The binder covers a compact patch on a bacterial HMA domain-containing protein: a loop bearing serine and cysteine, the helix that follows it, and the edges of a neighbouring strand, helix and loop. The binder is an antibody Fv with a heavy chain (HC) and a light chain (LC).

Target sequence: MKTLDLKIEGMSCGHCVMAVKKELSKLTGVTVESVEVGKARVQIDDAAVSPERLKKAIEEAGYRVVAYS

Starting design: VH: QVQLVQSGAEVKKPGSSVKVSCKASGGTLYNHYVSWVRQAPGQGLEWMGGIILKLGRTNYAQKFQGRVTITADESTSTAYMELSSLRSEDTAVYYCAREGNQAPDEDLSEDDEEEIWGQGTTVTVSS VL: QSALTQPASVSASPGQSITISCTGTSSDVDVLDYVSWYQQHPGKAPKLLIFDVSKRPSGVSHRFSGSKSGNTASLTISGLQAEDEADYYCASMGLNLDDVFGTGTKVTVL

Predicted starting complex, target first:
């Protein structure tokens, strides 16, 4: 499992946080550690999920990943 | 100073619809989530739904799904909530609220960070 | 829609501190990850006091603080003043997209 921090543009409040959390929670191999306005921390199984899958989930919530770390 | 001004009080018959407006003056709703919350006489607060204006994305409380429609007009900085099939238990004060923009990395003014509530609109449903 | 349980009323004398609890059920555990607190004076719209469990908006007195432990969020009002007499609501967001308000607490300053 690898920890990945996402910087997310377009989030403004708690409703945005819950939308992101919901979409990330749908991903197999992803454990959501925290979601706050503008960022998320996840634990990922490198063999099961790619950063591209994370980006697509955030886009489904309506926002955009601008950085990983 | 940003204010949210809501439309005036309404008296409606059961089975009809009401549409409440919520206009931002001195600011914008565009980069904000706007919530609709009601409060029946002597009761607590009840969330109905909201809209992220920038995305056009709406969320509705399950209790109101199918009866509530939330829309917005960006050109007039106005959000709307329409509640259909009114019943006597829909008698309440209806509030709109513009949630603050809490994005930590954006260059935000203090007005953008502030959560602002409308004055409330009394809707009375009676036969 | 699940309710968050608050005490119906709390009272104290000026200068004292009070704590208002906001308790969810086990099905609401994820909902308490993002908790807000509101103050409402009679005849007026609610005012946000605390968001994201413990963060205070600009312009809100430092006498208001929020915390969470397990399935309970708490609002603490220190140095109680006459103008603190009001109704207080917690609010929380659910993964099923329903926001929920607590049952409300009337604070009386003696």

Numbering runs sequentially along each chain. Binder residues are marked HC or LC, and unmarked residues belong to the target. All structures and binding effects here are computed predictions, and none has been measured.

At the outset, the HC loops meet the target's Ser12, Cys13 and His15 and reach across to Glu60, Ala61 and Gly62. The LC loops lie along the helix from Gly14 to Lys21. Each variant is made from the best design so far and compared with it, and only improvements are carried forward.

## LC aspartate 33 to glycine

Is complex formation favoured or disfavoured by changing LC aspartate 33 to glycine?

Result: Neither; predicted formation is essentially unaffected. The aspartate, in CDR-L1, forms a salt bridge with Lys21, whereas glycine only grazes Met18. The bridge seems to add little, perhaps because water competes for both charges. Aspartate stays.

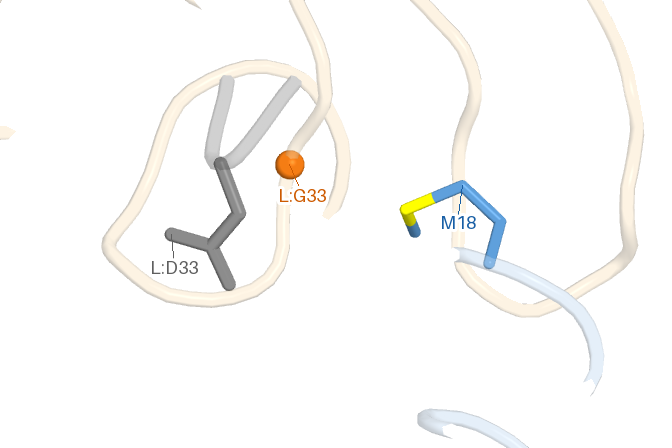
LC aspartate 33 to glycine near Met18, with the old binder laid onto the new pose, the old side chain gray, the new residue orange and the target blue. In every panel, a dashed line is a polar contact in that particular model; the discussion ignores those that don't recur across predictions.

## HC alanine 103 to serine

Does changing HC alanine 103 to serine make the binder stick better?

Result: No, predicted binding stays roughly where it was. Either residue at this CDR-H3 position just brushes Met11, Ser12 and Val37, and the added hydroxyl finds no steady partner on the target.

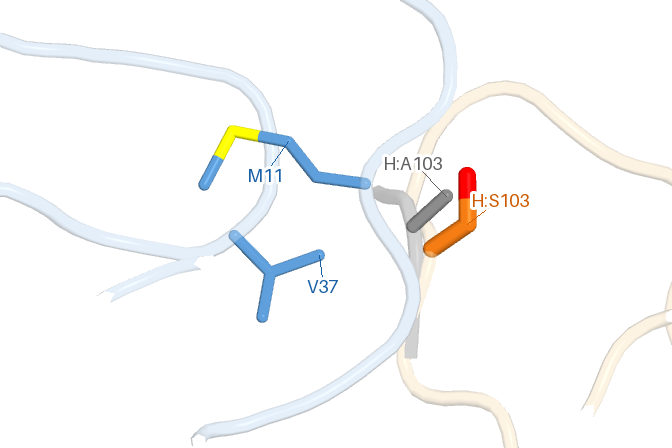
HC alanine 103 to serine, with Met11 and Val37.

## HC glycine 100 to leucine

Does changing HC glycine 100 to leucine cost us anything in binding?

Result: No, it gains predicted binding, and the substitution is kept. Like glycine, the leucine in CDR-H3 hardly reaches Ser12 and Cys13. Nearby, however, HC Glu99 gains a hydrogen bond to the Gly14 backbone, while HC Asn101 loses its packing against Ser12 and HC Asp105 its salt bridge with Lys7. Replacing a flexible glycine may help indirectly, by settling the loop into a more suitable shape.

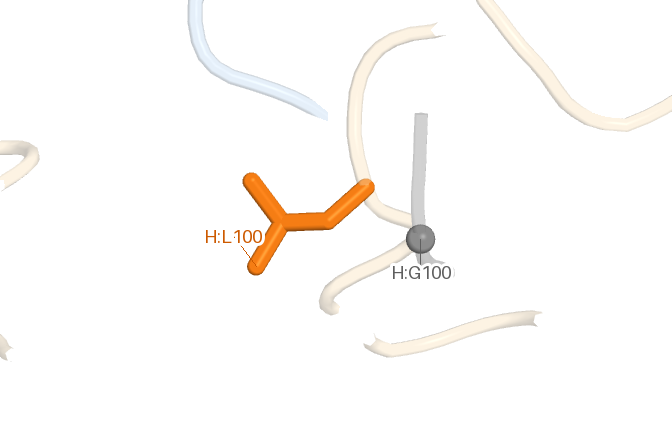
HC glycine 100 to leucine, with no target residue close enough to draw.

## HC alanine 103 to serine, with HC Leu100

Is it true, as a colleague might think, that HC alanine 103 to serine weakens binding in this altered loop?

Result: No, computed binding is comparable. The faint contacts with Met11, Ser12 and Val37 are the same before and after, and alanine stays.

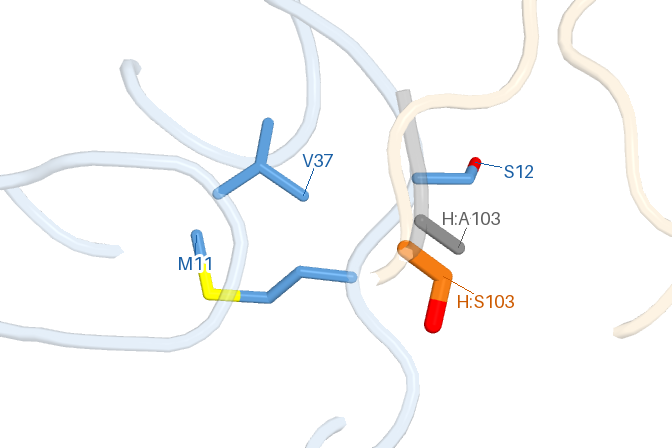
HC alanine 103 to serine, with Met11, Ser12 and Val37.

## HC tyrosine 33 to arginine

How is binding affected by changing HC tyrosine 33 to arginine?

Result: Negatively, and the predicted loss is large. The tyrosine, in CDR-H1, rests against His15. With arginine, the complex cannot be modelled reliably, so there are no new contacts to interpret. A flexible, positively charged side chain may be a poor substitute for an aromatic ring beside the histidine.

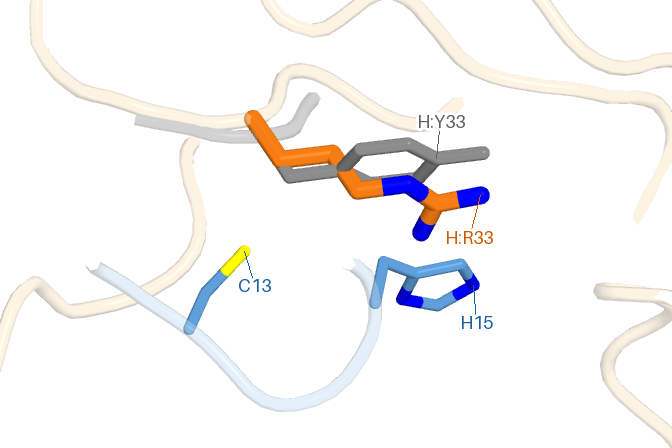
HC tyrosine 33 to arginine, with Cys13 and His15.

## LC leucine 95 to aspartate

Is this binder improved by changing LC leucine 95 to aspartate?

Result: It appears not; predicted binding worsens. The CDR-L3 leucine lies against Lys21, but aspartate makes no lasting contact despite its complementary charge. HC Glu99 also loses its bond to Gly14, although HC Asp105 regains its bridge to Lys7. Much of a lysine side chain is hydrocarbon, which may explain why a nonpolar partner suits it here.

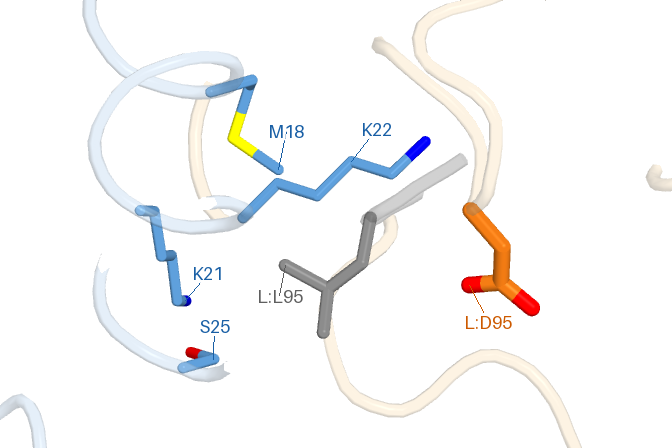
LC leucine 95 to aspartate, with Met18, Lys21, Lys22 and Ser25.

## HC proline 104 to glutamine and LC aspartate 99 to lysine

Is complex formation favoured or disfavoured by changing HC proline 104 to glutamine together with LC aspartate 99 to lysine?

Result: Disfavoured, according to the prediction. In CDR-H3, the proline's glancing contact with Val37 disappears. In CDR-L3, the aspartate packs against His15 and hydrogen-bonds to it, and lysine does neither. HC Glu99 also lets go of Cys13 and Gly14, and LC Asp33 loses its salt bridge. The lost His15 bond is a plausible cause, but this variant cannot separate the two substitutions.

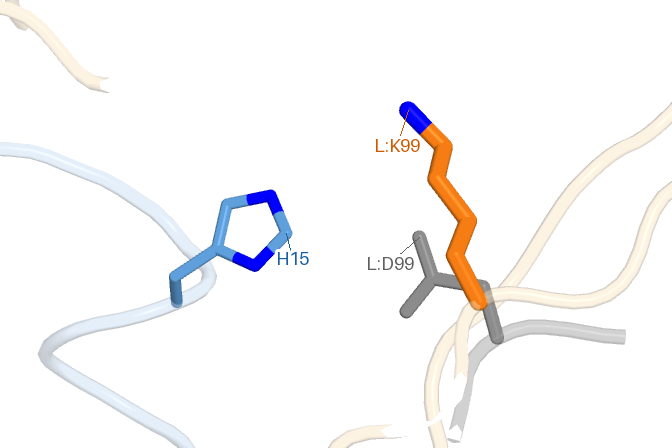
LC aspartate 99 to lysine, with His15.

## HC tyrosine 33 to glutamine

What is your view: does changing HC tyrosine 33 to glutamine make the binder stick better?

Result: No, it makes predicted binding worse. Glutamine keeps the packing against His15, adds a hydrogen bond to it and reaches Cys13, but HC Glu99 loses its contacts with Cys13 and Gly14. Together with the arginine variant, this suggests that the ring supplies a fit that an extra hydrogen bond cannot replace.

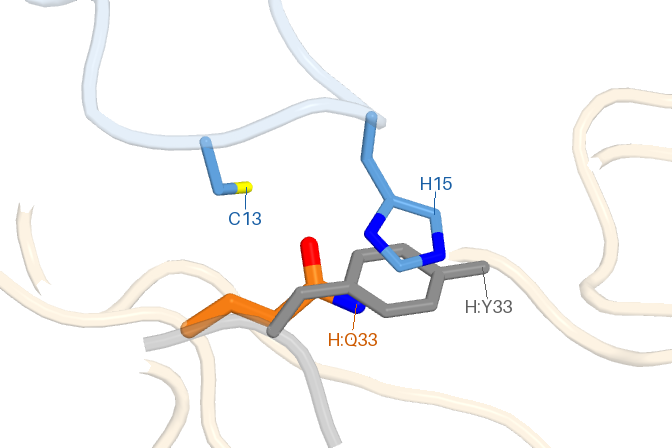
HC tyrosine 33 to glutamine, with Cys13 and His15.

## LC methionine 93 to glutamate

Does changing LC methionine 93 to glutamate cost us anything?

Result: Yes, some predicted binding is lost. This CDR-L3 methionine spans Gly14, His15 and Met18, while glutamate engages only His15, through packing and a hydrogen bond. HC Arg57 loses its bond to Glu60, and HC Glu99 its contacts with Cys13 and Gly14. The likely problem is a charge placed where nonpolar bulk covers the helix.

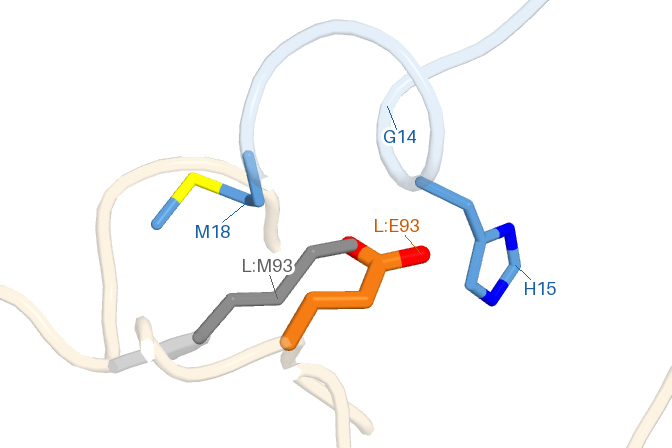
LC methionine 93 to glutamate, with Gly14, His15 and Met18.

## HC leucine 55 to lysine

Suppose a colleague thinks the HC leucine 55 to lysine variant binds more poorly than the best design so far. Do you agree?

Result: Yes, the prediction sides with the colleague. Both residues at this CDR-H2 position lie against Tyr63. Lysine adds a hydrogen bond to the Gly62 backbone, but HC Arg57 loses its own to Glu60. That exchange may not repay the cost of drawing a charge partly out of water.

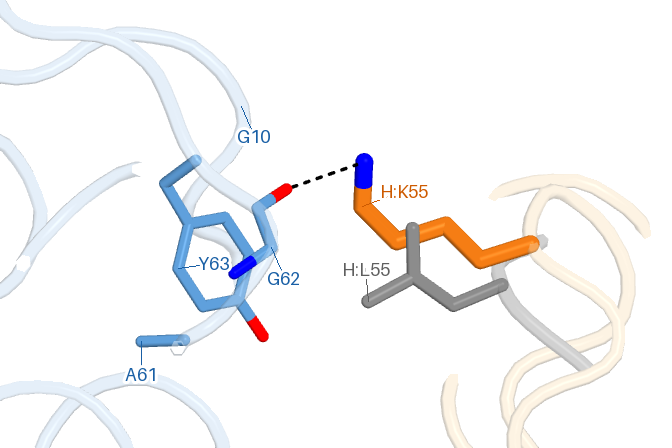
HC leucine 55 to lysine, with Gly10, Ala61, Gly62 and Tyr63.

## HC isoleucine 52 to methionine

How is binding affected by changing HC isoleucine 52 to methionine?

Result: Positively, as computed, and methionine is carried forward. This CDR-H2 residue shifts from skimming Cys16 and Tyr63 to skimming Ser12 and Cys13. Meanwhile HC Arg57 trades its hydrogen bond with the Glu60 backbone for one with Tyr63. An unbranched side chain may let its neighbours fit better, though such light contacts do not fully explain the gain.

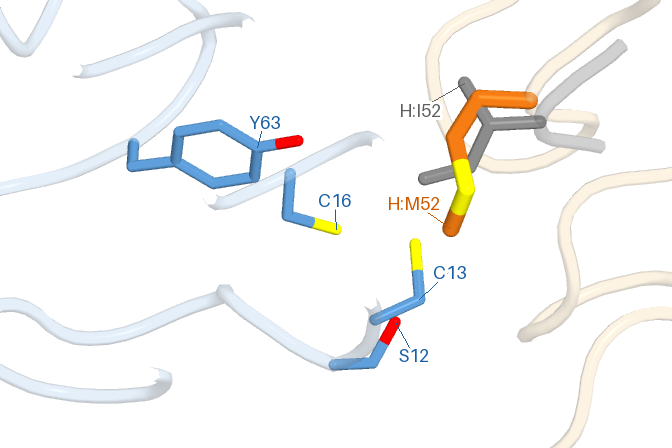
HC isoleucine 52 to methionine, with Ser12, Cys13, Cys16 and Tyr63.

## LC aspartate 99 to tyrosine

Is this binder improved by changing LC aspartate 99 to tyrosine?

Result: It appears not; modelled binding worsens. Tyrosine still leans on His15 but makes no hydrogen bond to it. The HC gains packing against Cys13, Ala61 and Gly62, yet HC Arg57 loses its bond to Tyr63, and both HC Glu99 and LC Met93 lose their hold on Gly14. A short polar partner seems to suit His15 better from this side.

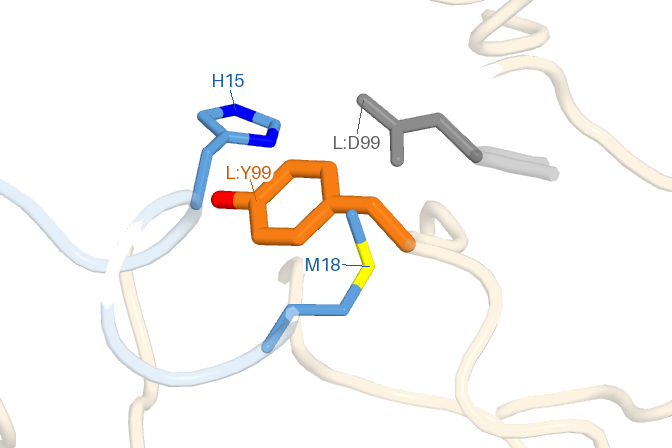
LC aspartate 99 to tyrosine, with His15 and Met18.

## LC methionine 93 to alanine

Is complex formation favoured or disfavoured by changing LC methionine 93 to alanine?

Result: Strongly disfavoured in the prediction. Alanine retains the contact with Met18 but gives up Gly14 and His15. Among other shifts, HC Glu99 loses its bond to Gly14, and HC Asp105 comes close to the like-charged Glu9. Alanine is nonpolar too, so this position appears to need size as well.

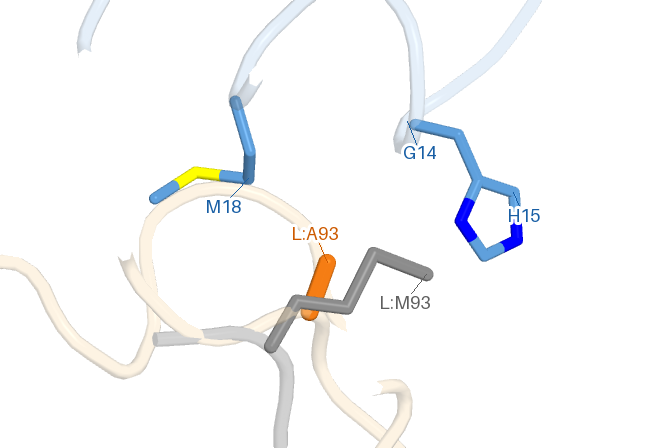
LC methionine 93 to alanine, with Gly14, His15 and Met18.

## LC methionine 93 to isoleucine and LC aspartate 98 to valine

Does changing LC methionine 93 to isoleucine, along with LC aspartate 98 to valine, make the binder stick better?

Result: Yes, it improves predicted binding, and both substitutions are kept. Isoleucine covers Gly14, His15 and Met18 as methionine does, while neither residue at LC 98, also in CDR-L3, touches the target consistently. HC Asn31 gains a backbone hydrogen bond to Ser12, HC Asn101 settles against Ser12, and LC Tyr34 reaches Met18. LC Asp99 loses its packing against His15 but keeps the hydrogen bond. The outcome fits a need for nonpolar bulk at LC 93, but neither substitution can be credited alone.

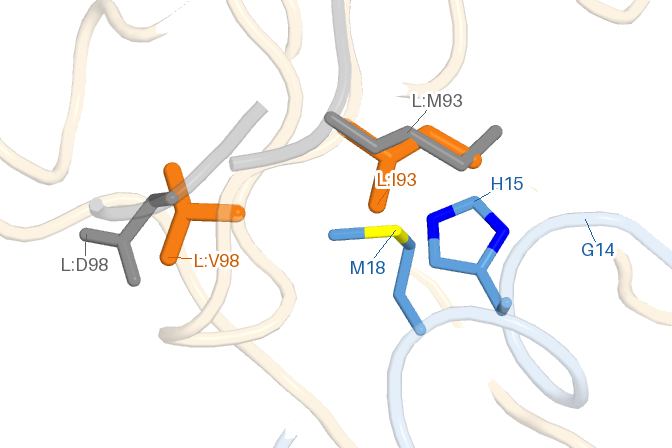
LC methionine 93 to isoleucine and LC aspartate 98 to valine, with Gly14, His15 and Met18.

## HC alanine 103 to serine, with HC Met52, LC Ile93 and LC Val98

Does changing HC alanine 103 to serine cost us anything in this setting?

Result: No cost; predicted binding holds. Serine again only grazes Met11, Ser12 and Val37, as alanine does, and it is not adopted.

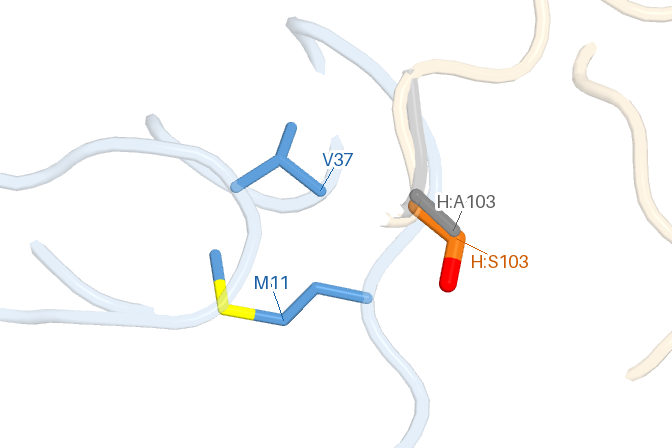
HC alanine 103 to serine, with Met11 and Val37.

## LC asparagine 96 to aspartate

Is a colleague justified in expecting poorer binding from LC asparagine 96 to aspartate?

Result: No, predicted binding is comparable. Neither residue at this CDR-L3 position keeps contact with the target, which probably explains why the added charge matters little. Asparagine stays.

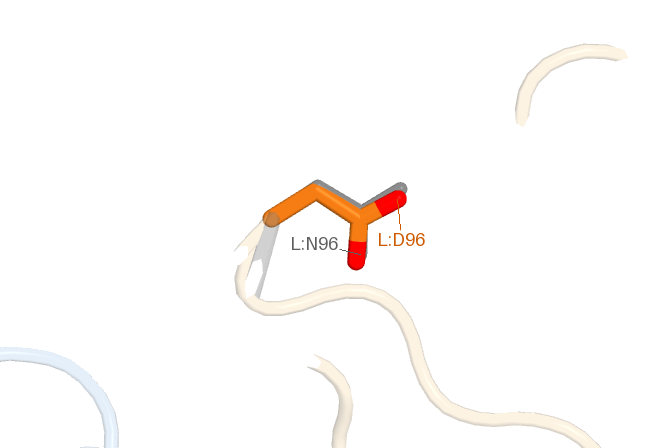
LC asparagine 96 to aspartate, with no target residue close enough to draw.

## LC aspartate 99 to threonine

How is binding affected by changing LC aspartate 99 to threonine?

Result: It isn't, really, in the prediction, so aspartate remains. Threonine preserves the hydrogen bond to His15, which lysine and tyrosine both lose. A compact hydrogen-bonding side chain therefore seems to matter more than a negative charge.

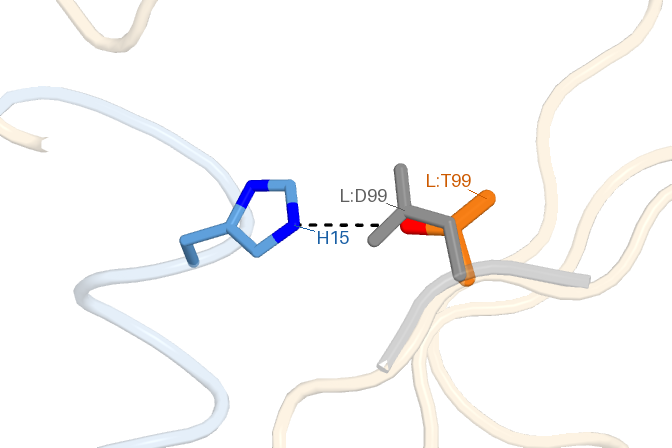
LC aspartate 99 to threonine, with His15.

## HC alanine 103 to valine

Is this binder improved by changing HC alanine 103 to valine?

Result: It appears not; computed binding hardly changes, and alanine stays. Valine turns a light touch on Ser12 into closer packing, and HC Met52 settles against Cys16, while LC Asp33 loses its packing against Lys21. These changes may cancel, or each may be worth little.

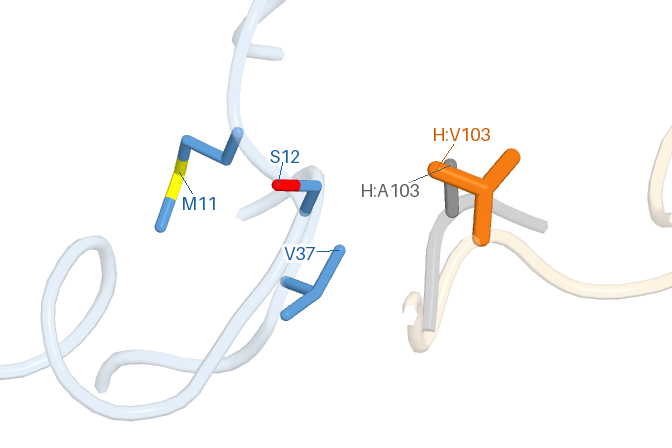
HC alanine 103 to valine, with Met11, Ser12 and Val37.

## What does this target want from a binder?

The best design overall combines HC glycine 100 to leucine, HC isoleucine 52 to methionine, LC methionine 93 to isoleucine and LC aspartate 98 to valine. It is predicted to bind far better than the starting design, with moderate confidence in the modelled interface.

Final design: VH: QVQLVQSGAEVKKPGSSVKVSCKASGGTLYNHYVSWVRQAPGQGLEWMGGIMLKLGRTNYAQKFQGRVTITADESTSTAYMELSSLRSEDTAVYYCARELNQAPDEDLSEDDEEEIWGQGTTVTVSS VL: QSALTQPASVSASPGQSITISCTGTSSDVDVLDYVSWYQQHPGKAPKLLIFDVSKRPSGVSHRFSGSKSGNTASLTISGLQAEDEADYYCASIGLNLVDVFGTGTKVTVL

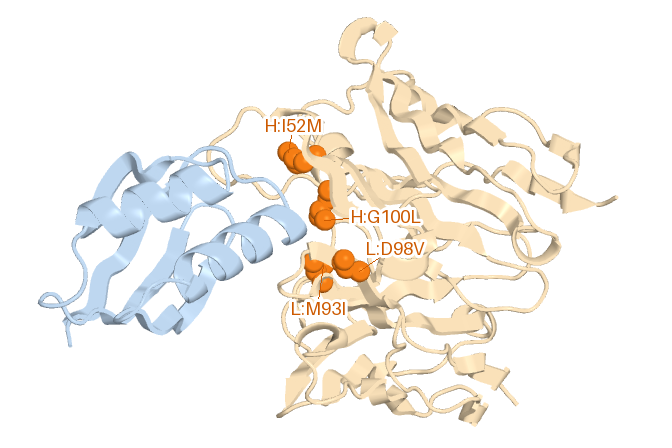
The whole final complex, with the target pale blue, the binder pale orange and the side chains that differ from the start as orange spheres.

The predictions favour a binder that surrounds His15 with an aromatic ring at HC 33, a sizeable nonpolar side chain at LC 93, and a short hydrogen-bonding residue, aspartate or threonine, at LC 99. HC Glu99 bonds to both His15 and the Gly14 backbone, and many poorer variants lose the latter bond, although the glutamate itself is never substituted.

Around this centre, the predictions favour leucine at LC 95 against Met18 and Lys21, and at HC 55 against Tyr63. Leucine at HC 100 and methionine at HC 52 also help, probably by positioning their neighbours. HC 103, LC 33 and LC 96 tolerate the substitutions tried.

The predictions argue against putting charges in place of the packing side chains, shrinking LC 93, or placing a bulky residue at LC 99. In these variants, a new hydrogen bond does not make up for removing a well-fitted aromatic or nonpolar side chain.